# Design review: a minibinder against baseplate assembly protein W

The starting design was an 87-residue helical minibinder that laid its second and fourth helices against a helix and a neighbouring strand of baseplate assembly protein W from Gammaproteobacteria. All structures and binding outcomes here were computed predictions, with nothing measured experimentally.

Target sequence: MKTGTNRDTGAAIGGIPYLRQRLYDVINTPLGSLVGRRDFGSRFYELVDRNVDARFHMEAYIRLSDAINNPANGLEDFRLSEMVVEREGPAHFSITIIGSTAEGETVEMDGIIYG

Starting binder sequence: SFTLKDLEEEAEEMGEDITEEEREKYLMRAVKIARSGKASREEIRKALVKVARIVKILKEKGDYEEAEEFRRFVKIVAKQYGIKVNQ

The predicted pose of the binder on its target:
Amino acid sequence: MKTGTNRDTGAAIGGIPYLRQRLYDVINTPLGSLVGRRDFGSRFYELVDRNVDARFHMEAYIRLSDAINNPANGLEDFRLSEMVVEREGPAHFSITIIGSTAEGETVEMDGIIYG
Amino acid sequence: SFTLKDLEEEAEEMGEDITEEEREKYLMRAVKIARSGKASREEIRKALVKVARIVKILKEKGDYEEAEEFRRFVKIVAKQYGIKVNQ
């Protein structure tokens, strides 16, 4: 079970809430942008100017899959099954991520906001 | 068992001409299968062969960057469903 610090409160956080926080941070951190952790993050930012069509969904899936499989992101305790991306504004997306934990628990994490 | 190379060979042998409207349909189908994580091996094979065919058409038109993104999608989804991806 991975644990850490809630980014908003500073309190201890673990389990699915921590997985959700880690996914949020990875999605919202441009790959290459963190000094000392240049391999952390994702390429999700590249979708900001795109039309939401079949290609957009393909490219979102690619980028999320790459991010989950990137060892530097520390998401090895999660396996992606399904995602839905909805545009909420010019640079805002609402993301629902469904998958399973290393313990085999199926989880649905809706309302992950990009932007 | 089939491999990514088998998919690419099948796409080449198809010779199917896919219109721009059909590309959207086939891509959306493949995306839905990838998003679900629950498709049968046969369903994913059929969907990925169509996308792999689109890759070849795009290369013939000189759209190499777009072709490579579609090919990466095929590779990622193939791996997700346990299809061998080494060449």

On binder helix 2, Glu24, Leu27, Met28 and Val31 covered the target helix from Ala54 to Met58, while Arg35 reached the strand at target Met83. On helix 4, Phe70, Phe73 and Ile76 met the hydrophobic face formed by target Met58, Tyr61 and Ile62. Along the rim, binder Glu66 and Glu69 paired with target Arg55, and binder Arg72 with target Asp66. Each variant was compared with its parent, the best design up to that point.

## E24R

E24R, in helix 2, ranked worse than the starting design. The glutamate had rested against target Ala54 and hydrogen-bonded to its backbone, despite sitting near the negatively charged Asp53. Arginine might have complemented that charge, but the variant could not be placed reliably on the target, so the cause remained unclear.

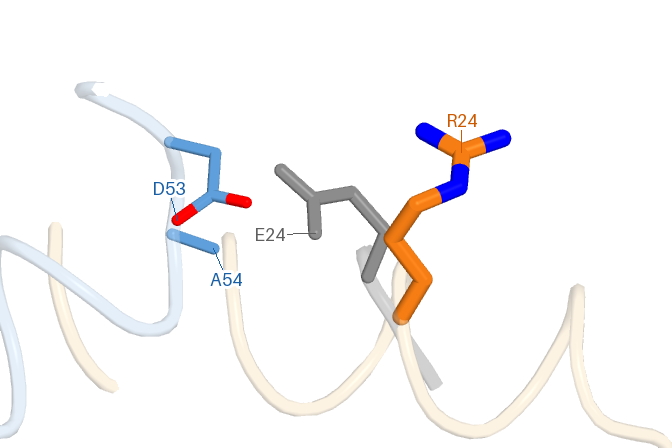
E24R beside target Asp53 and Ala54, with the old side chain in gray, the new one in orange and target residues in blue. Throughout, dashed lines are the polar contacts of just the one model drawn; the text follows the consensus of the predictions, so the two can differ.

## V31I

V31I underperformed the starting design in silico. Binder Val31 had nestled against target His57 and Met58, and isoleucine kept its branched shape while adding a carbon. The model gave no dependable arrangement for this complex, so a shortage of room was only a possible explanation.

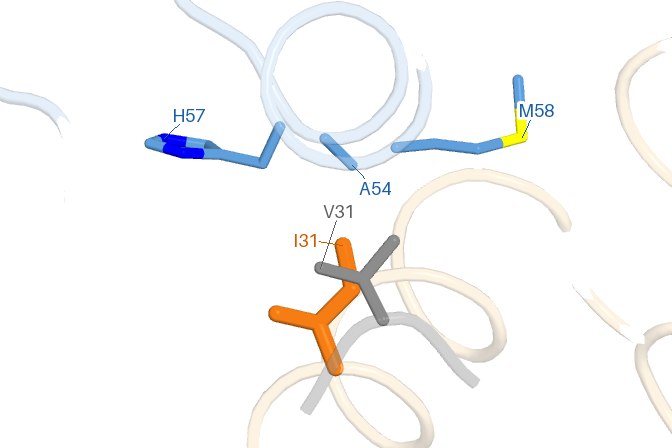
V31I with target Ala54, His57 and Met58.

## E24Y

E24Y was predicted to diminish binding. Tyrosine removed the negative charge near target Asp53, but also the carboxylate that had bonded to the backbone of target Ala54. Its own contacts could not be read because the binder's placement was uncertain, and the starting design remained the parent.

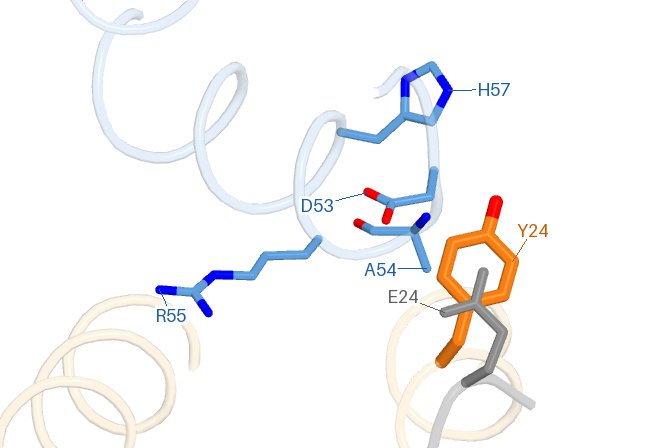
E24Y laid onto the parent's pose, near target Asp53, Ala54, Arg55 and His57.

## E69R

E69R, a charge reversal in helix 4, ranked far better and became the parent. Glu69 had formed a salt bridge with target Arg55 at the price of lying close to target Glu59. Arginine paired with Glu59 instead and laid its long chain against target Ile62, although it approached the positive Arg63. Turning a repulsion into an attraction while covering hydrophobic surface probably outweighed that drawback.

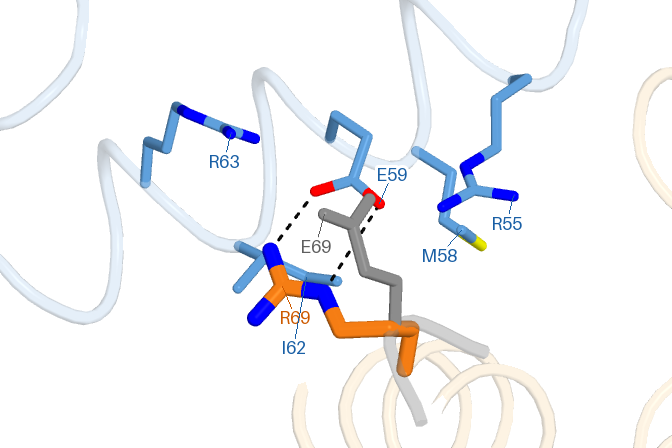
E69R among target Arg55, Glu59, Ile62 and Arg63.

## R69Q

With R69Q, the design ranked worse than its new parent. The shorter, neutral glutamine only grazed the target helix, giving up the salt bridge to Glu59 and the close fit against Ile62. Binder Arg72 also lost contact with that isoleucine. This suggested that Arg69, which was kept, did more than remove an awkward negative charge.

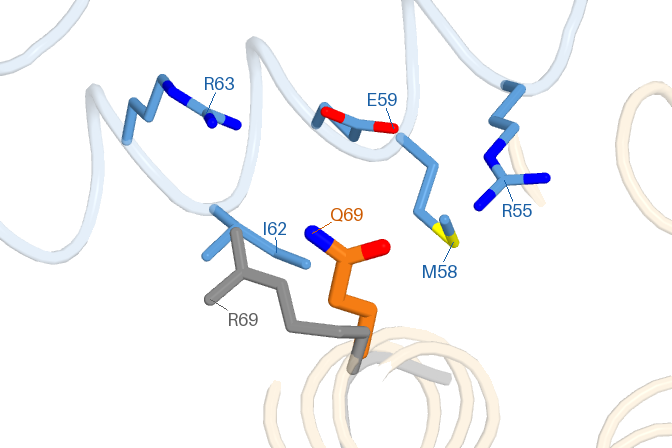
R69Q with target Arg55, Met58, Glu59 and Ile62.

## S36E

S36E left the ranking essentially unchanged and was not carried forward. Serine and glutamate alike made only glancing contact with target Glu82. This helix 2 position seemed too peripheral for the added charge to matter.

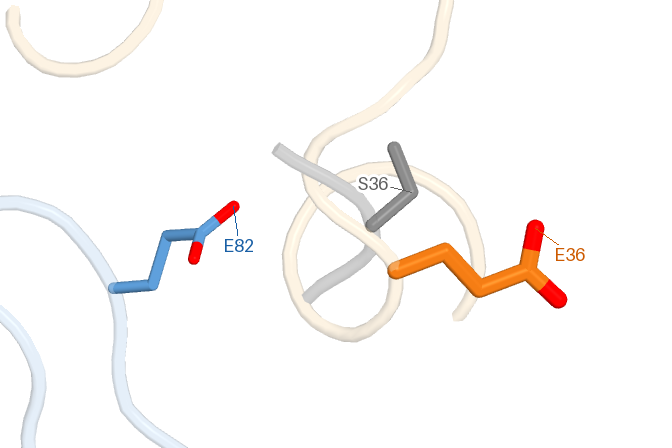
S36E next to target Glu82.

## L27V

L27V was predicted to diminish binding sharply. Valine still touched target Ala54 and Met58, as leucine had, but contacts shifted elsewhere. Binder Met28 gained contact with target His57, the backbone of binder Gly37 lost its hydrogen bond to target Glu82, and binder Arg69 and Arg72 came away from target Ile62. The shorter side chain, also less suited to a helix, may have changed how the whole binder sat.

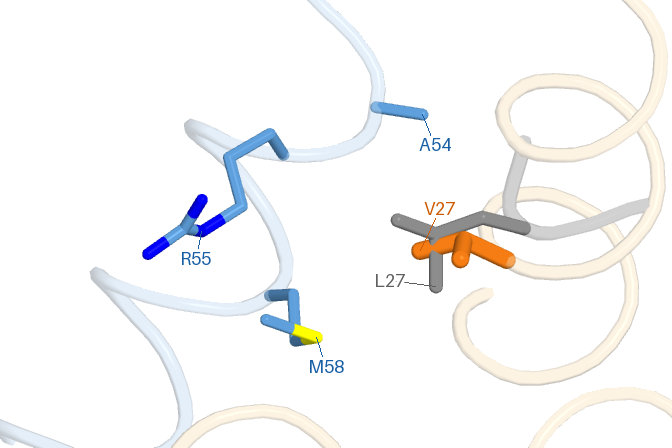
L27V facing target Ala54, Arg55 and Met58.

## I76S

I76S ranked far worse than the parent. Binder Ile76 had lain against target Tyr61, Ile62 and Ser65, whereas the serine variant had no trustworthy binding geometry. A small polar side chain was probably a poor cover for this largely hydrophobic patch.

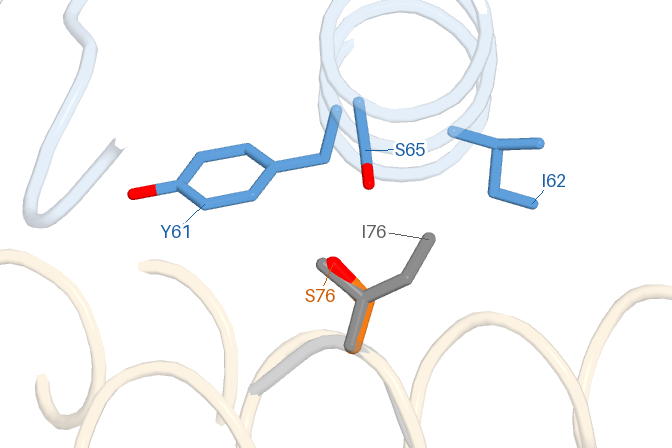
I76S laid onto the parent's pose, with target Tyr61, Ile62 and Ser65.

## I76L

I76L outperformed the parent in silico and was carried forward. Leucine kept the contacts with target Tyr61, Ile62 and Ser65, and neighbouring binder Val77 now reached Tyr61 too. Leucine branches farther from the backbone than isoleucine and is more at home in a helix, which may have let helix 4 settle more snugly.

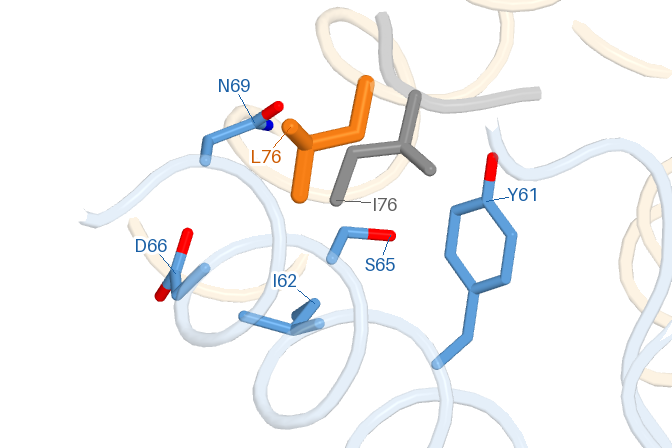
I76L among target Tyr61, Ile62, Ser65 and Asp66.

## R72Y+Q80R

R72Y+Q80R was predicted to boost binding, and both mutations entered the parent. Binder Tyr72 replaced arginine's salt bridge to target Asp66 with a hydrogen bond and close packing, while staying against target Ile62. Binder Arg80 did what glutamine had done, touching target Tyr61 and Ser81 and hydrogen-bonding to the tyrosine and the serine's backbone.

Along the target strand, Met83 gained a backbone-to-backbone hydrogen bond with binder Arg35, and Glu82 a salt bridge with binder Lys38. Binder Leu76 lost contact with target Ser65. Closer engagement of the strand may have helped, but neither mutation was tested alone, so the credit belonged to the pair.

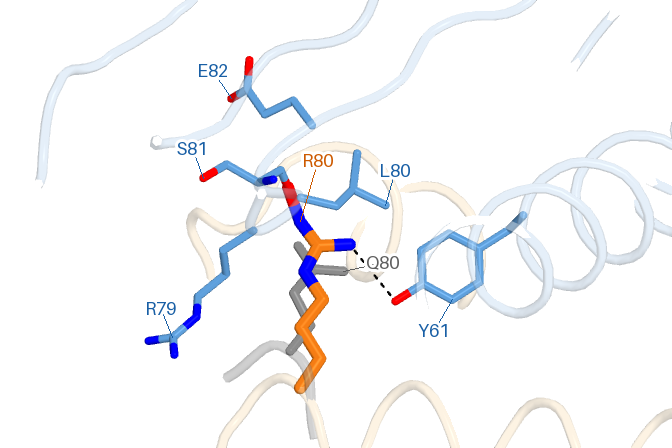
Q80R with target Tyr61, Leu80, Ser81 and Glu82.

## E24V+V31I

The double mutation E24V+V31I ranked worse. Binder Val24 only brushed target Ala54 and lacked glutamate's hydrogen bond to its backbone, while binder Ile31 kept valine's contacts with target His57 and Met58. At the target strand, the recently gained bonds to Met83 and Glu82 disappeared, although binder Arg35 now touched Glu82 and binder Arg80 bonded to the backbone of target Leu80. The lost polar contacts were a plausible cause, but the effects of the two mutations could not be separated.

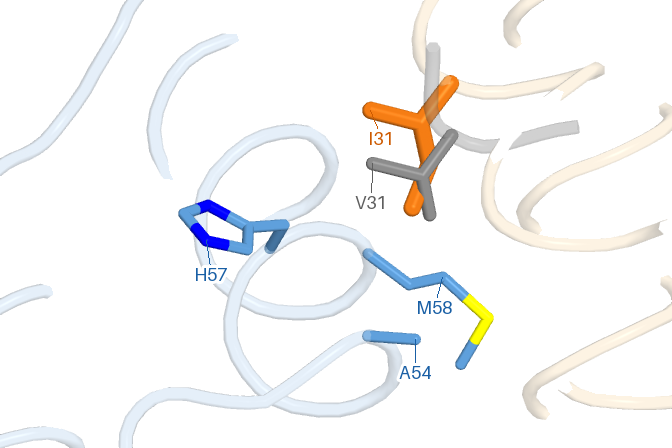
V31I in the E24V+V31I variant, with target Ala54, His57 and Met58.

## F73K

F73K underperformed by a wide margin in silico. The ring of binder Phe73 had spanned target Met58, Tyr61 and Ile62 at the centre of the interface. With lysine there, the model could not settle on a binding mode, probably because a flexible, charged side chain was ill suited to burial among those residues.

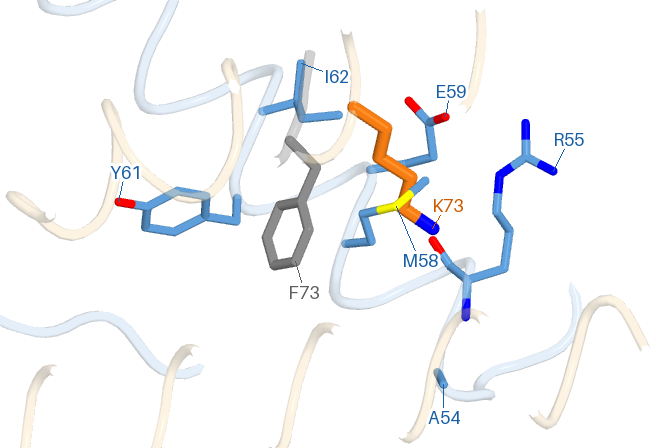
F73K laid onto the parent's pose, facing target Met58, Tyr61 and Ile62.

## F70Y

F70Y ranked about level with the parent, which kept its phenylalanine. Binder Phe70 had touched target Arg55 and Met58. Tyrosine held on to Met58 alone, while binder Glu66 gained packing against Arg55. The added hydroxyl appeared to be tolerated but found no hydrogen-bond partner on the target.

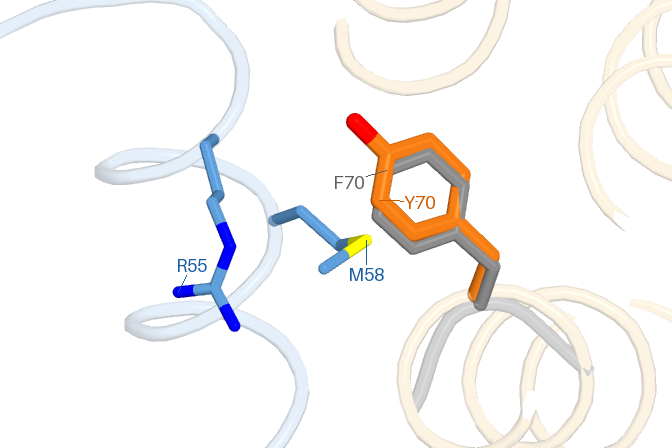
F70Y beside target Arg55 and Met58.

## E66W

E66W made little difference to predicted binding and was not adopted. Tryptophan gave up glutamate's salt bridge with target Arg55 and spread across Arg55, Met58 and Glu59, while binder Arg35 gained a hydrogen bond to target His57. The new contacts may have roughly repaid the lost charge pair.

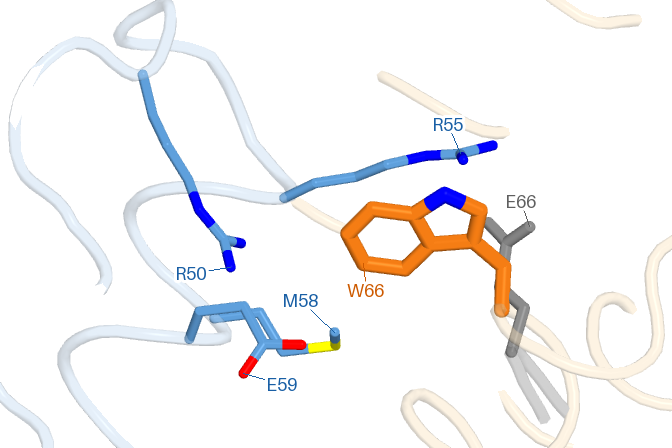
E66W with target Arg50, Arg55, Met58 and Glu59.

## F73R

A large drop in predicted binding followed F73R. The phenylalanine's fit against target Met58, Tyr61 and Ile62 gave way to a complex too uncertain to interpret. Arginine has a flat end group, but like lysine it is charged, which supported the inference that this site preferred a nonpolar side chain.

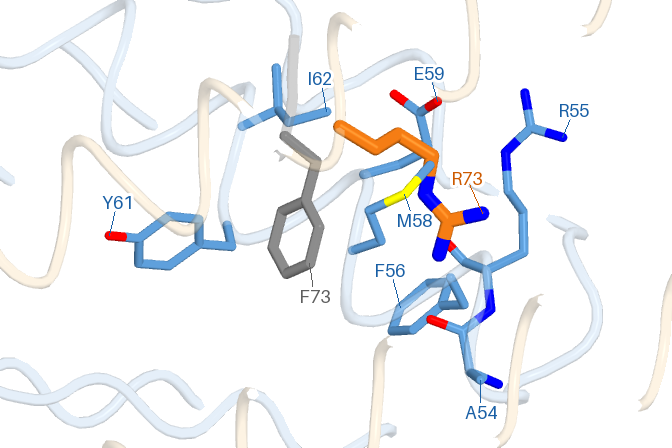
F73R laid onto the parent's pose, with target Met58, Glu59, Tyr61 and Ile62.

## E24Y+V31I

E24Y+V31I ranked far worse than the parent. Binder Tyr24 still leaned on target Ala54 but lacked glutamate's hydrogen bond to the backbone, and binder Ile31 met target His57 and Met58 as valine had. These modest changes did not explain the size of the drop, though each mutation had also underperformed alone in the starting design.

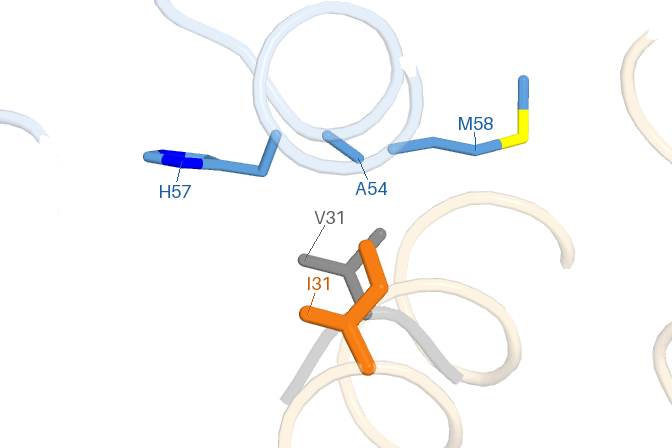
V31I in the E24Y+V31I variant, with target Ala54, His57 and Met58.

## E24H+R69V

In silico, E24H+R69V fell far short of the parent. It removed both the glutamate that bonded to the backbone of target Ala54 and the arginine that engaged target Glu59 and Ile62. The new contacts could not be assigned with any confidence, and either loss, or both, could have been responsible.

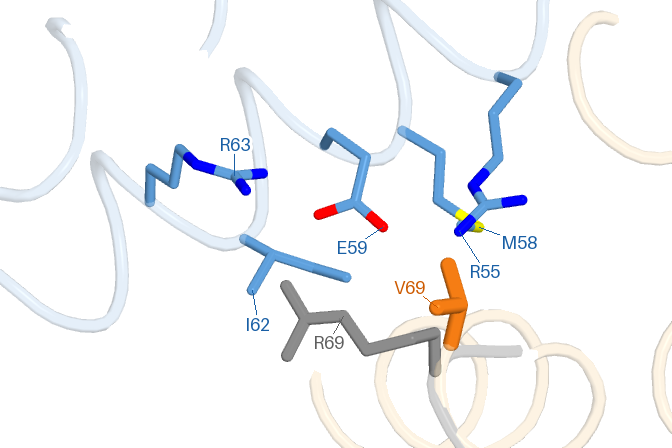
R69V in the E24H+R69V variant laid onto the parent's pose, near target Glu59, Ile62 and Arg63.

## E69R+R72Y+I76L+Q80R

The best design overall carried E69R+R72Y+I76L+Q80R, all in helix 4. It ranked far better than the starting design, and its interface was predicted with confidence.

Final binder sequence: SFTLKDLEEEAEEMGEDITEEEREKYLMRAVKIARSGKASREEIRKALVKVARIVKILKEKGDYEEAERFRYFVKLVAKRYGIKVNQ

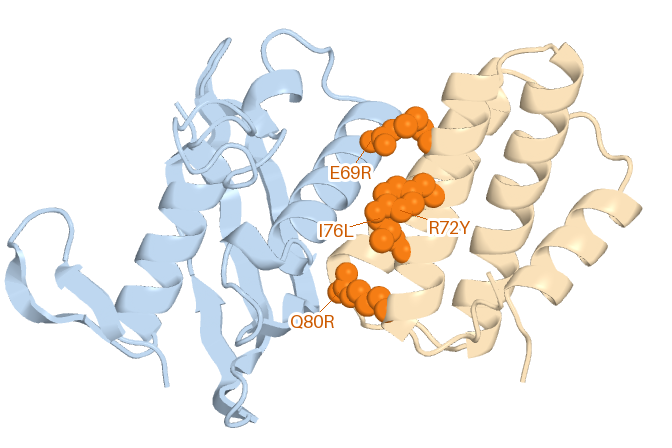
The whole final complex, with the target in pale blue, the binder in pale orange and side chains that differ from the start as orange spheres.

## What the target wanted from a binder

The predictions favored hydrophobic cover over target Met58, Tyr61 and Ile62, with phenylalanine at binder position 73 and leucine at 27 and 76. Beside that core, they favored arginine at binder position 69, long enough to pair with target Glu59 while lying against Ile62. Binder Tyr72 and Arg80 were favored as a pair, combining packing with hydrogen bonds to target Asp66, Tyr61 and Ser81. On helix 2, the preference was to keep Val31 against target His57 and Met58, and Glu24 bonded to the backbone of target Ala54 despite the like charge nearby.

Binder positions 36, 66 and 70 each tolerated the one substitution tried, without benefit. The predictions argued against a positive charge at binder position 73, serine at 76, valine at 27, isoleucine at 31, and giving up either Glu24 or Arg69.